The target was DOPA 4,5-dioxygenase from Abyssibacter, possibly a single domain of it: MIVQAASHPAWFHLHIYFDAQTQATARQLRQQILMEDWPLAYVGTLIPHAIGPHPRPMFELHAASAHLDAVCARLEARRGPHSVLIHPVQADEYAAHTRDARWLGPALALRLDRL

The starting binder was a nanobody, numbered here sequentially along its chain, as is the target: QVQLQESGGGLVQAGGSLRLSCAASGNIDSIEVMGWYRQAPGKERELVASIIEDGLTKYADSVKGRFTISRDNAKNTVYLQMNSLKPEDTAVYYCAASEGVVRPIPGYKPPPNLYWGQGTQVTVSS

Predicted complex (target, then binder):
């Protein structure tokens, strides 16, 4: 089988999860990201409830593929108790959130029927 | 929905000043960031300046020291004071608002919660 050049996602979304006990540390992390001007196209607000496939409160980051490794390295050092979902932006959203997803910290059970 | 109404654009000689205003109306409770982007002919839209509710500002390198963004939260209005204008500042200037912080990166498609005004032309003659 000859594998054609694979589609290379240009963009990744990263979701940083929290709960009521860790909302303050999530807010502090988000503020650090903003003040240190991380190489991100988008820094979302804290969403204090489950939404769509996300089973916990979270905020999201959007990174270009070229910057993903740097962003992930900073998150690994700074995330503390917060699990992070990292997924490509692609047409197959189910695969993006399952097969093609990465986790920093403990993986959460996503609400895949909400995609 | 959020509506953004720009004003204050026009023609000015190099070295001159203009002040842009953008008033936000509608469902604005979740808007965290307001700012200004510009697009010159044949170029991509770029961030000029942004300000969040907390007062944190960001400027493009090309306008630092010349442009000042400010916000009147009571009026839901953002202002861009543009001093020492150069012909290179000629562009359509767009007010933007978003729930999160958007940075201009080539090829990035903003999320649906990014709102735009109609644009106002700024022309700087030499």
């Amino acid at each position: 089988m000859i594998v054609q050049a694979a589609s290379h996602p240009a963009w990744f979304h990263l979701h940083i999860y929290f709960d009521a006990q860790t909302q303050a540390t999530a807010r502090q992390l988000r503020q650090q990201i903003l003040m240190e001007d991380w190489p991100l196209a988008y820094v979302g607000t804290l969403i204090p409830h489950a939404i769509g496939p996300h089973p916990r409160p979270m905020f999201e980051l959007h990174a270009a593929s070229a910057h993903l490794d740097a962003v992930c390295a900073r998150l690994e050092a700074r995330r503390g108790p917060h699990s992070v979902l990292i997924h490509p932006v692609q047409a197959d959203e189910y695969a993006a959130h399952t097969r093609d997803a990465r986790w920093l910290g403990p993986a959460l059970a996503l609400r895949l029927d909400r995609l | 929905q959020v509506q953004l109404q720009e004003s204050g654009g026009g023609l000015v000689q190099a070295g001159g000043s203009l002040r842009l205003s953008c008033a936000a109306s509608g469902n604005i409770d979740s808007i965290e960031v307001m700012g200004w982007y510009r697009q010159a002919p044949g170029k991509e839209r770029e961030l000029v300046a942004s300000i969040i509710e907390d007062g944190l500002t960001k400027y493009a390198d090309s306008v630092k020291g010349r442009f000042t963004i400010s916000r009147d939260n009571a009026k839901n209005t953002v202002y861009l004071q543009m001093n020492s204008l150069k012909p290179e500042d000629t562009a359509v200037y767009y007010c933007a608002a978003s729930e999160g912080v958007v940075r201009p990166i080539p090829g990035y498609k903003p999320p649906p919660n990014l709102y735009w005004g109609q644009g106002t032309q700024v022309t700087v003659s030499s």

The site centred on the target's strand residues Ala41, Tyr42 and Val43, with Trp11 and His62 nearby. The binder's CDR3 lay along this strand, while its CDR1 and CDR2 formed salt bridges with the target's helical Arg30 and loop residue Asp37, respectively. All structures and binding effects described here were computed, and none was measured experimentally.

## Round 1: positions 100, 101 and 103

Three CDR3 mutations were combined: Gly100 to Leu, Val101 to Ala and Arg103 to Lys. Gly100 had only grazed the target. Val101 and Arg103 had formed backbone hydrogen bonds with the target's Val43 and Ala41, while their side chains met its Leu34 and Asp37, respectively.

The variant ranked lower and could not be placed reliably. Weakened side-chain support for the backbone pairing was one possible cause.

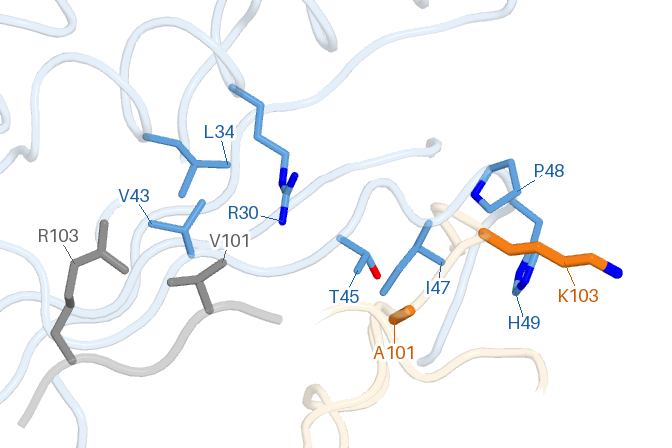
Arg103 to Lys and Val101 to Ala, overlaid on the earlier pose near the target's Leu34 and Val43, with old side chains gray, new ones orange and target residues blue. In every panel, a dashed line is a polar contact in that particular model; the text goes by what most predictions agree on, which may be fewer bonds.

## Round 2: position 102

In CDR3, Val102, which rested against the target's Tyr42, was mutated to Tyr.

Predicted binding was improved, and this became the current lead. Tyr102 kept the same partner, probably offering its ring a broader surface than valine had.

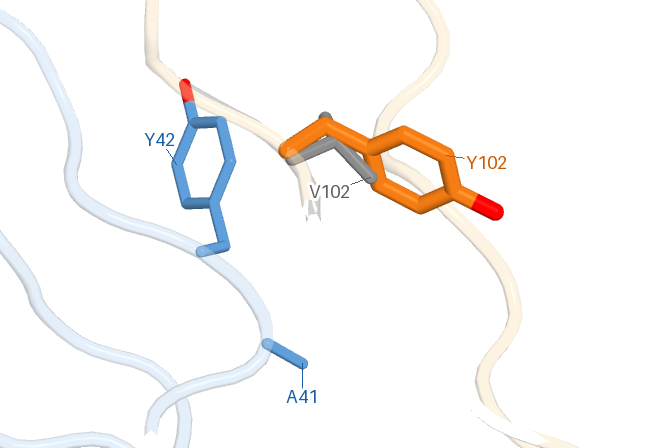
Val102 to Tyr, beside the target's Ala41 and Tyr42.

## Round 3: positions 99, 105 and 108

The CDR3 mutations were Glu99 to Ser, Ile105 to Asp and Tyr108 to Val. Glu99 had brushed the target's Thr45. Ile105 and Tyr108 had both covered the target's Trp11 and Ala41, with Tyr108 also reaching Tyr42 and hydrogen-bonding to His62.

The predicted effect was strongly negative, and no dependable pose emerged. Placing a charge on a nonpolar patch while removing a ring probably undermined the packing.

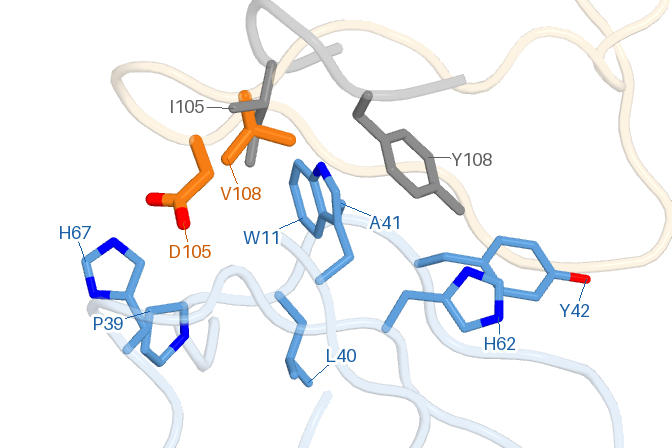
Tyr108 to Val and Ile105 to Asp, overlaid on the earlier pose near the target's Trp11, Ala41 and His62.

## Round 4: positions 55, 58 and 105

Gly55 to Asp and Lys58 to Arg, in CDR2, accompanied Ile105 to Tyr. Gly55 had no lasting contact, Lys58 paired with the target's Asp37, and Ile105 lay on its Trp11 and Ala41.

This design ranked higher and was carried forward. Tyr105 spanned the target's Trp11 and His67, and Arg58 hydrogen-bonded to the backbone of its Leu34. Asp55 stayed clear, while the binder's Tyr108 lost its packing on the target's Tyr42. The longer aromatic reach at 105 may have helped, although it was not tested alone.

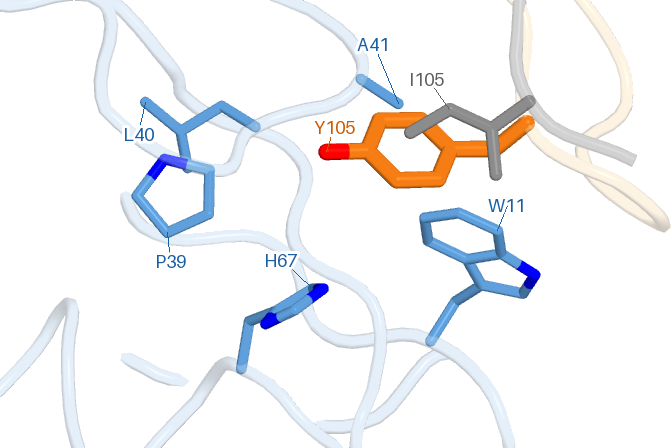
Ile105 to Tyr, near the target's Trp11, Ala41 and His67.

## Round 5: positions 53 and 103

Glu53 to Gly, at a CDR2 position without steady contacts, was paired with Arg103 to Tyr. Arg103 had bridged to the target's Asp37 and bonded to the Ala41 backbone.

The predicted effect was positive, and both mutations entered the lead. Tyr103 retained the backbone bond and packed against the target's Leu40 and Ala41, while the binder's Tyr108 regained the target's Tyr42. Nonpolar burial plausibly outweighed the lost salt bridge, though Gly53 may have contributed.

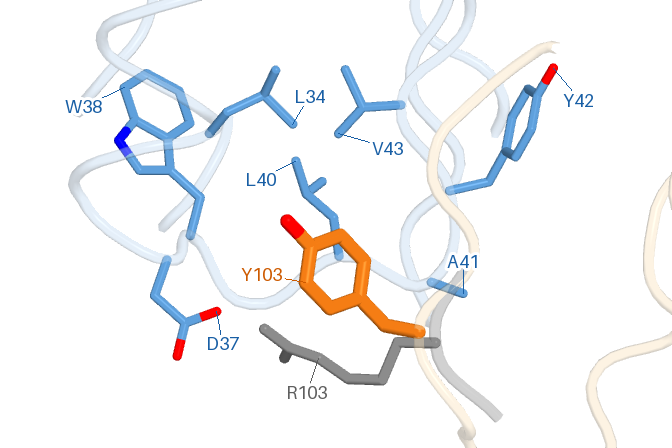
Arg103 to Tyr, among the target's Asp37, Leu40 and Ala41.

## Round 6: positions 99, 105 and 110

CDR3 received Glu99 to Arg, Tyr105 to Ile and Pro110 to Gly. Glu99 skimmed the target's Thr45, and Pro110 had no steady partner. Tyr105 now touched the target's Trp11, Ala64 and His67, hydrogen-bonding to the last.

Predicted binding was reduced. Ile105 fell back onto the target's Trp11 and Ala41, while contacts at the other mutated positions were unaltered. Losing the reach to Ala64 and His67 was the likeliest cause.

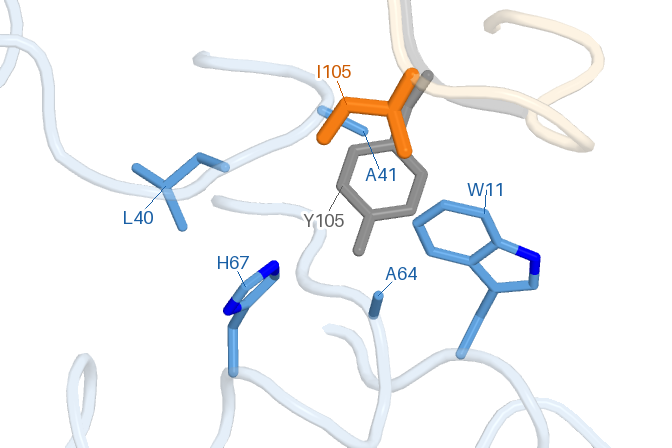
Tyr105 to Ile, near the target's Trp11, Ala64 and His67.

## Round 7: positions 32, 100 and 111

Glu32 to Asp in CDR1 joined Gly100 to His and Pro111 to Leu in CDR3. Glu32 had paired with the target's Arg30 and touched Thr45. Gly100 lay lightly along target residues 42 to 45, and Pro111 grazed the target's Tyr42.

The variant ranked far lower, with its placement uncertain. The shorter acid may have reached Arg30 poorly, or histidine may have crowded the strand.

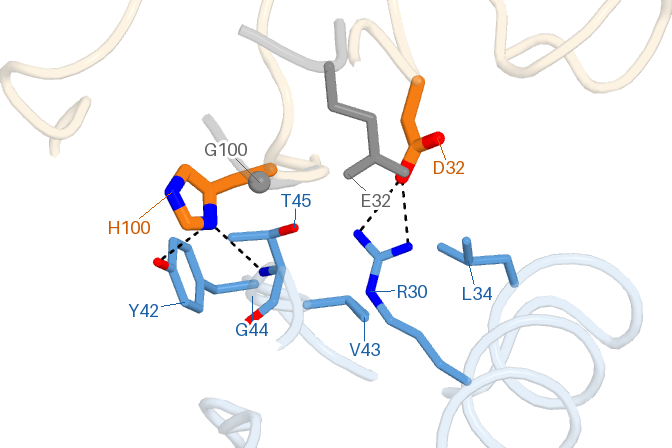
Gly100 to His and Glu32 to Asp, near the target's Arg30, Tyr42 and Thr45.

## Round 8: positions 33, 112 and 113

Val33 to Leu in CDR1 was combined with Pro112 to Gly and Asn113 to Gly in CDR3. None of the old residues touched the target consistently.

Predicted binding was improved, giving a new lead. The replacements made no steady contacts either. However, the binder's Arg58 paired with the target's Asp37 and its Pro111 met the target's His62, while its Glu32 left the target's Thr45. The gain was presumably indirect, perhaps arising from loop shape.

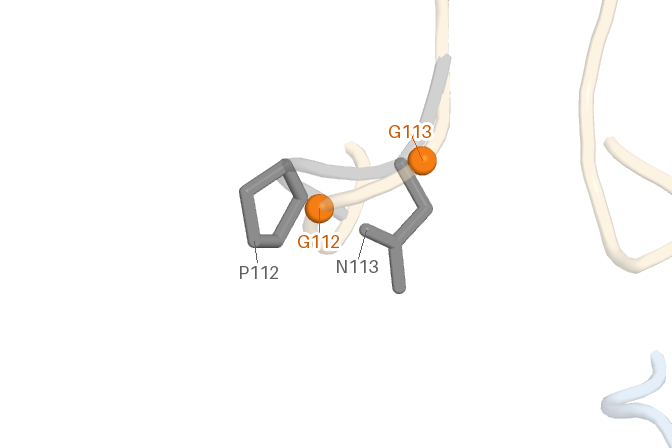
Asn113 to Gly and Pro112 to Gly, with no target residue near enough to draw.

## Round 9: position 101

The sole mutation was Val101 to Arg. Valine had packed on the target's Leu34 and bonded to the Val43 backbone.

The predicted effect was sharply negative. Arg101 kept both contacts and even added a salt bridge to the target's Asp37, so the contacts did not explain the decline. A long, charged side chain may have been costly to fit against leucine.

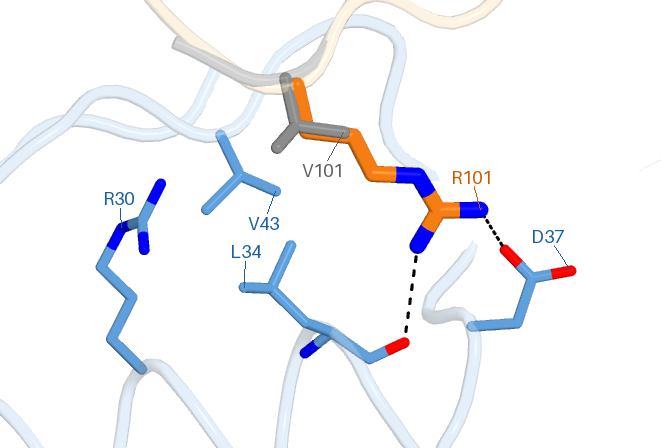
Val101 to Arg, near the target's Leu34, Asp37 and Val43.

## Round 10: positions 99, 108 and 111

This round introduced Glu99 to Tyr, Tyr108 to Asn and Pro111 to His. Glu99 had marginal contact with the target's Thr45. Tyr108 covered the target's Trp11, Ala41, Tyr42 and His62, and Pro111 shared the latter two.

The design ranked much lower. Asn108 retained only the target's Trp11, His111 merely brushed its His13 and His62, and Tyr99 added nothing. The binder's Tyr105 also shifted from the target's Ala64 and His67 to Ala41, suggesting that the ring at 108 had supported its neighbours.

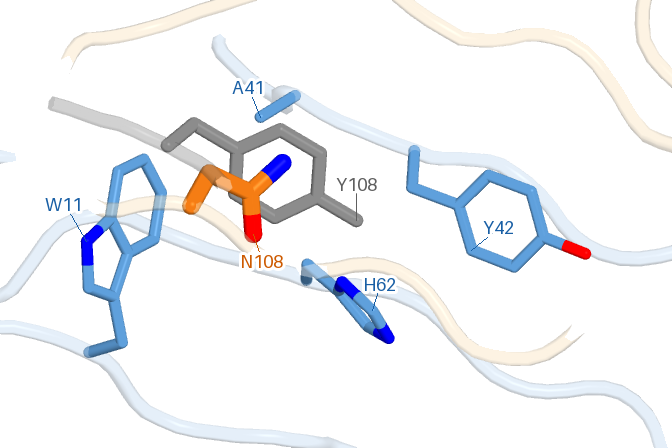
Tyr108 to Asn, beside the target's Trp11, Ala41, Tyr42 and His62.

## Round 11: positions 100 and 108

Gly100 to Asp was tested with Tyr108 to Val. The glycine had lain loosely beside the target strand, whereas the tyrosine stretched from the target's Trp11 to His62.

Predicted binding was greatly reduced. Asp100 packed on the target's Tyr42 and Gly44 and hydrogen-bonded to Tyr42 and the Thr45 backbone. Val108, however, held only the target's Trp11, and the binder's Pro111 lost its packing. The new polar bonds apparently could not offset the missing ring, and Asp100 may have carried its own cost.

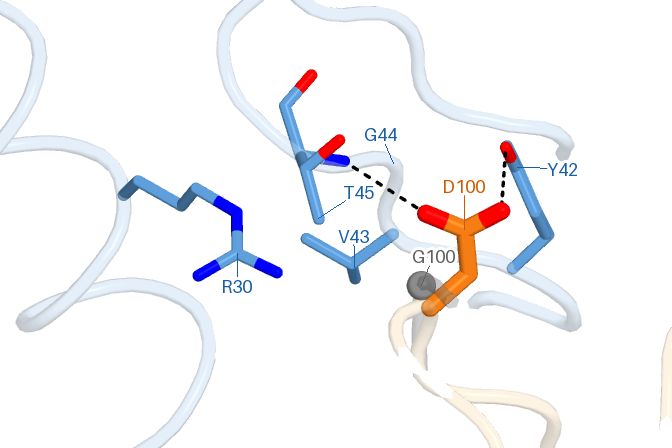
Gly100 to Asp, near the target's Tyr42, Gly44 and Thr45.

## Round 12: positions 101, 102 and 105

The mutations were Val101 to Thr, Tyr102 to Phe and Tyr105 to Trp. Val101 engaged the target's Leu34 and Val43, Tyr102 now only grazed its Ala41 and Tyr42, and Tyr105 covered its Trp11, Ala64 and His67.

The result ranked far below the current lead. These contacts all persisted, and Trp105 added the target's Ala41, leaving the cause unclear. Threonine's hydroxyl may have suited the nonpolar Leu34 poorly.

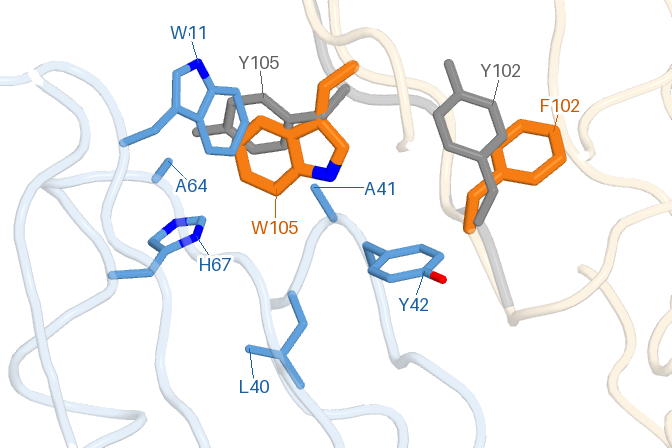
Tyr105 to Trp and Tyr102 to Phe, near the target's Trp11, Tyr42 and His67.

## Round 13: position 58

Arg58, salt-bridged to the target's Asp37, was returned to Lys.

Predicted binding was essentially unchanged, and the lead kept arginine. Lys58 preserved the bridge, packed against Asp37 and hydrogen-bonded to the backbone of the target's Leu34. Either positive side chain seemed adequate.

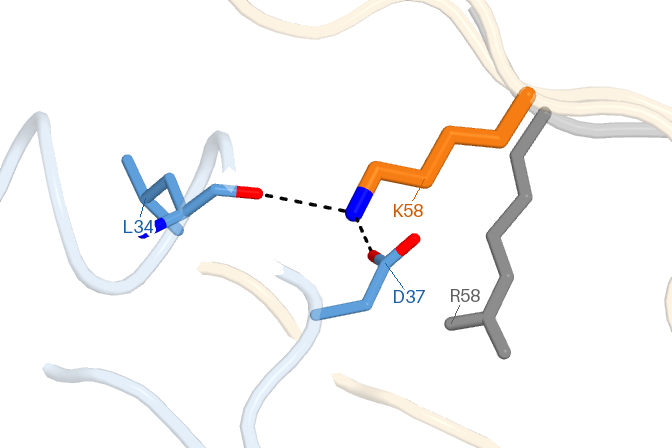
Arg58 to Lys, beside the target's Leu34 and Asp37.

## Round 14: positions 99, 110 and 111

Glu99 to Arg and Pro110 to Gly were now combined with Pro111 to Asp. Glu99 brushed the target's Thr45, Pro110 lacked a steady partner, and Pro111 rested on the target's Tyr42 and His62.

The variant ranked higher and took over as lead. Arg99 still only grazed the target, and neither Gly110 nor Asp111 touched it steadily, but the binder's Tyr105 recovered its hydrogen bond to the target's His67. Removing prolines may have let the loop settle. Since Arg99 and Gly110 were tolerated here, the decline in round 6 pointed more firmly to Ile105.

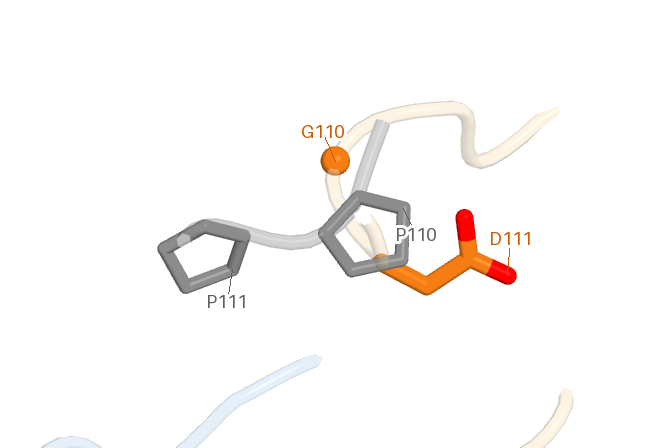
Pro111 to Asp and Pro110 to Gly, with the old binder overlaid on the new pose and no target residue near enough to draw.

## Round 15: positions 101 and 106

Val101 to Met was paired with Pro106 to Met in CDR3. Val101 had held the target's Leu34 and Val43, while Pro106 just touched its Trp11.

The predicted effect was strongly negative, and no reliable pose was found. Methionine may have been too long at 101, or losing the proline may have loosened the loop between the binder's Tyr105 and Tyr108.

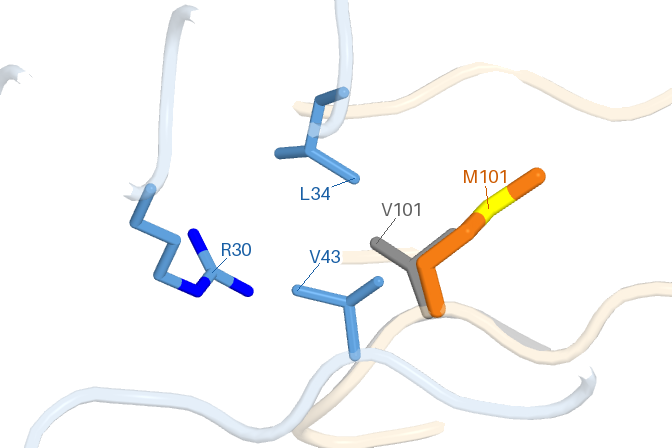
Val101 to Met, near the target's Arg30, Leu34 and Val43.

## What the predictions favored

The round 14 design was the best overall, ranking far above the start with a confidently modelled interface: QVQLQESGGGLVQAGGSLRLSCAASGNIDSIELMGWYRQAPGKERELVASIIGDDLTRYADSVKGRFTISRDNAKNTVYLQMNSLKPEDTAVYYCAASRGVYYPYPGYKGDGGLYWGQGTQVTVSS

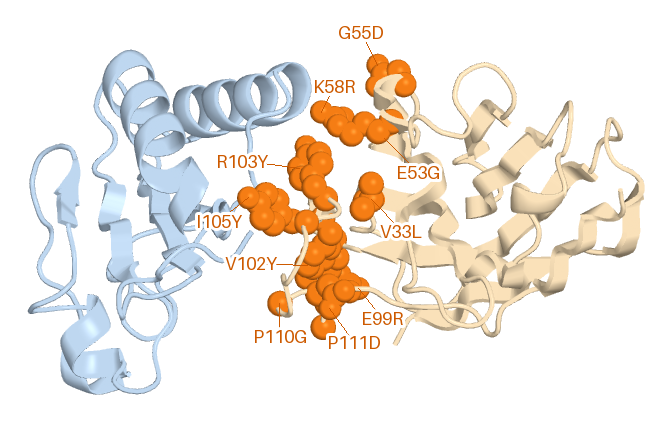
The final complex, with the target pale blue, the binder pale orange and side chains that differ from the start shown as orange spheres.

The predictions favored a CDR3 whose residues 101 and 103 paired with the backbone of the target's Val43 and Ala41. Compact, nonpolar Val101 suited the target's Leu34, which the binder's Leu56 also touched. Tyrosines supplied most of the remaining packing: binder position 102 on the target's Tyr42, 103 on Leu40 and Ala41, 105 on Trp11, Ala64 and His67, and 108 on Trp11, Ala41 and His62. The last two also hydrogen-bonded to those histidines. Charge was accommodated at the flanks, with the binder's Glu32 facing the target's Arg30, and Arg or Lys at binder position 58 facing Asp37.

The changes to avoid were replacing Val101, especially with arginine, shrinking Tyr105 or Tyr108, and adding a side chain at Gly100. Every such variant ranked lower, although only Arg101 was tested alone. Binder positions 110 to 113, by contrast, accepted glycines and an aspartate, and extra salt bridges or hydrogen bonds did not by themselves ensure better predicted binding.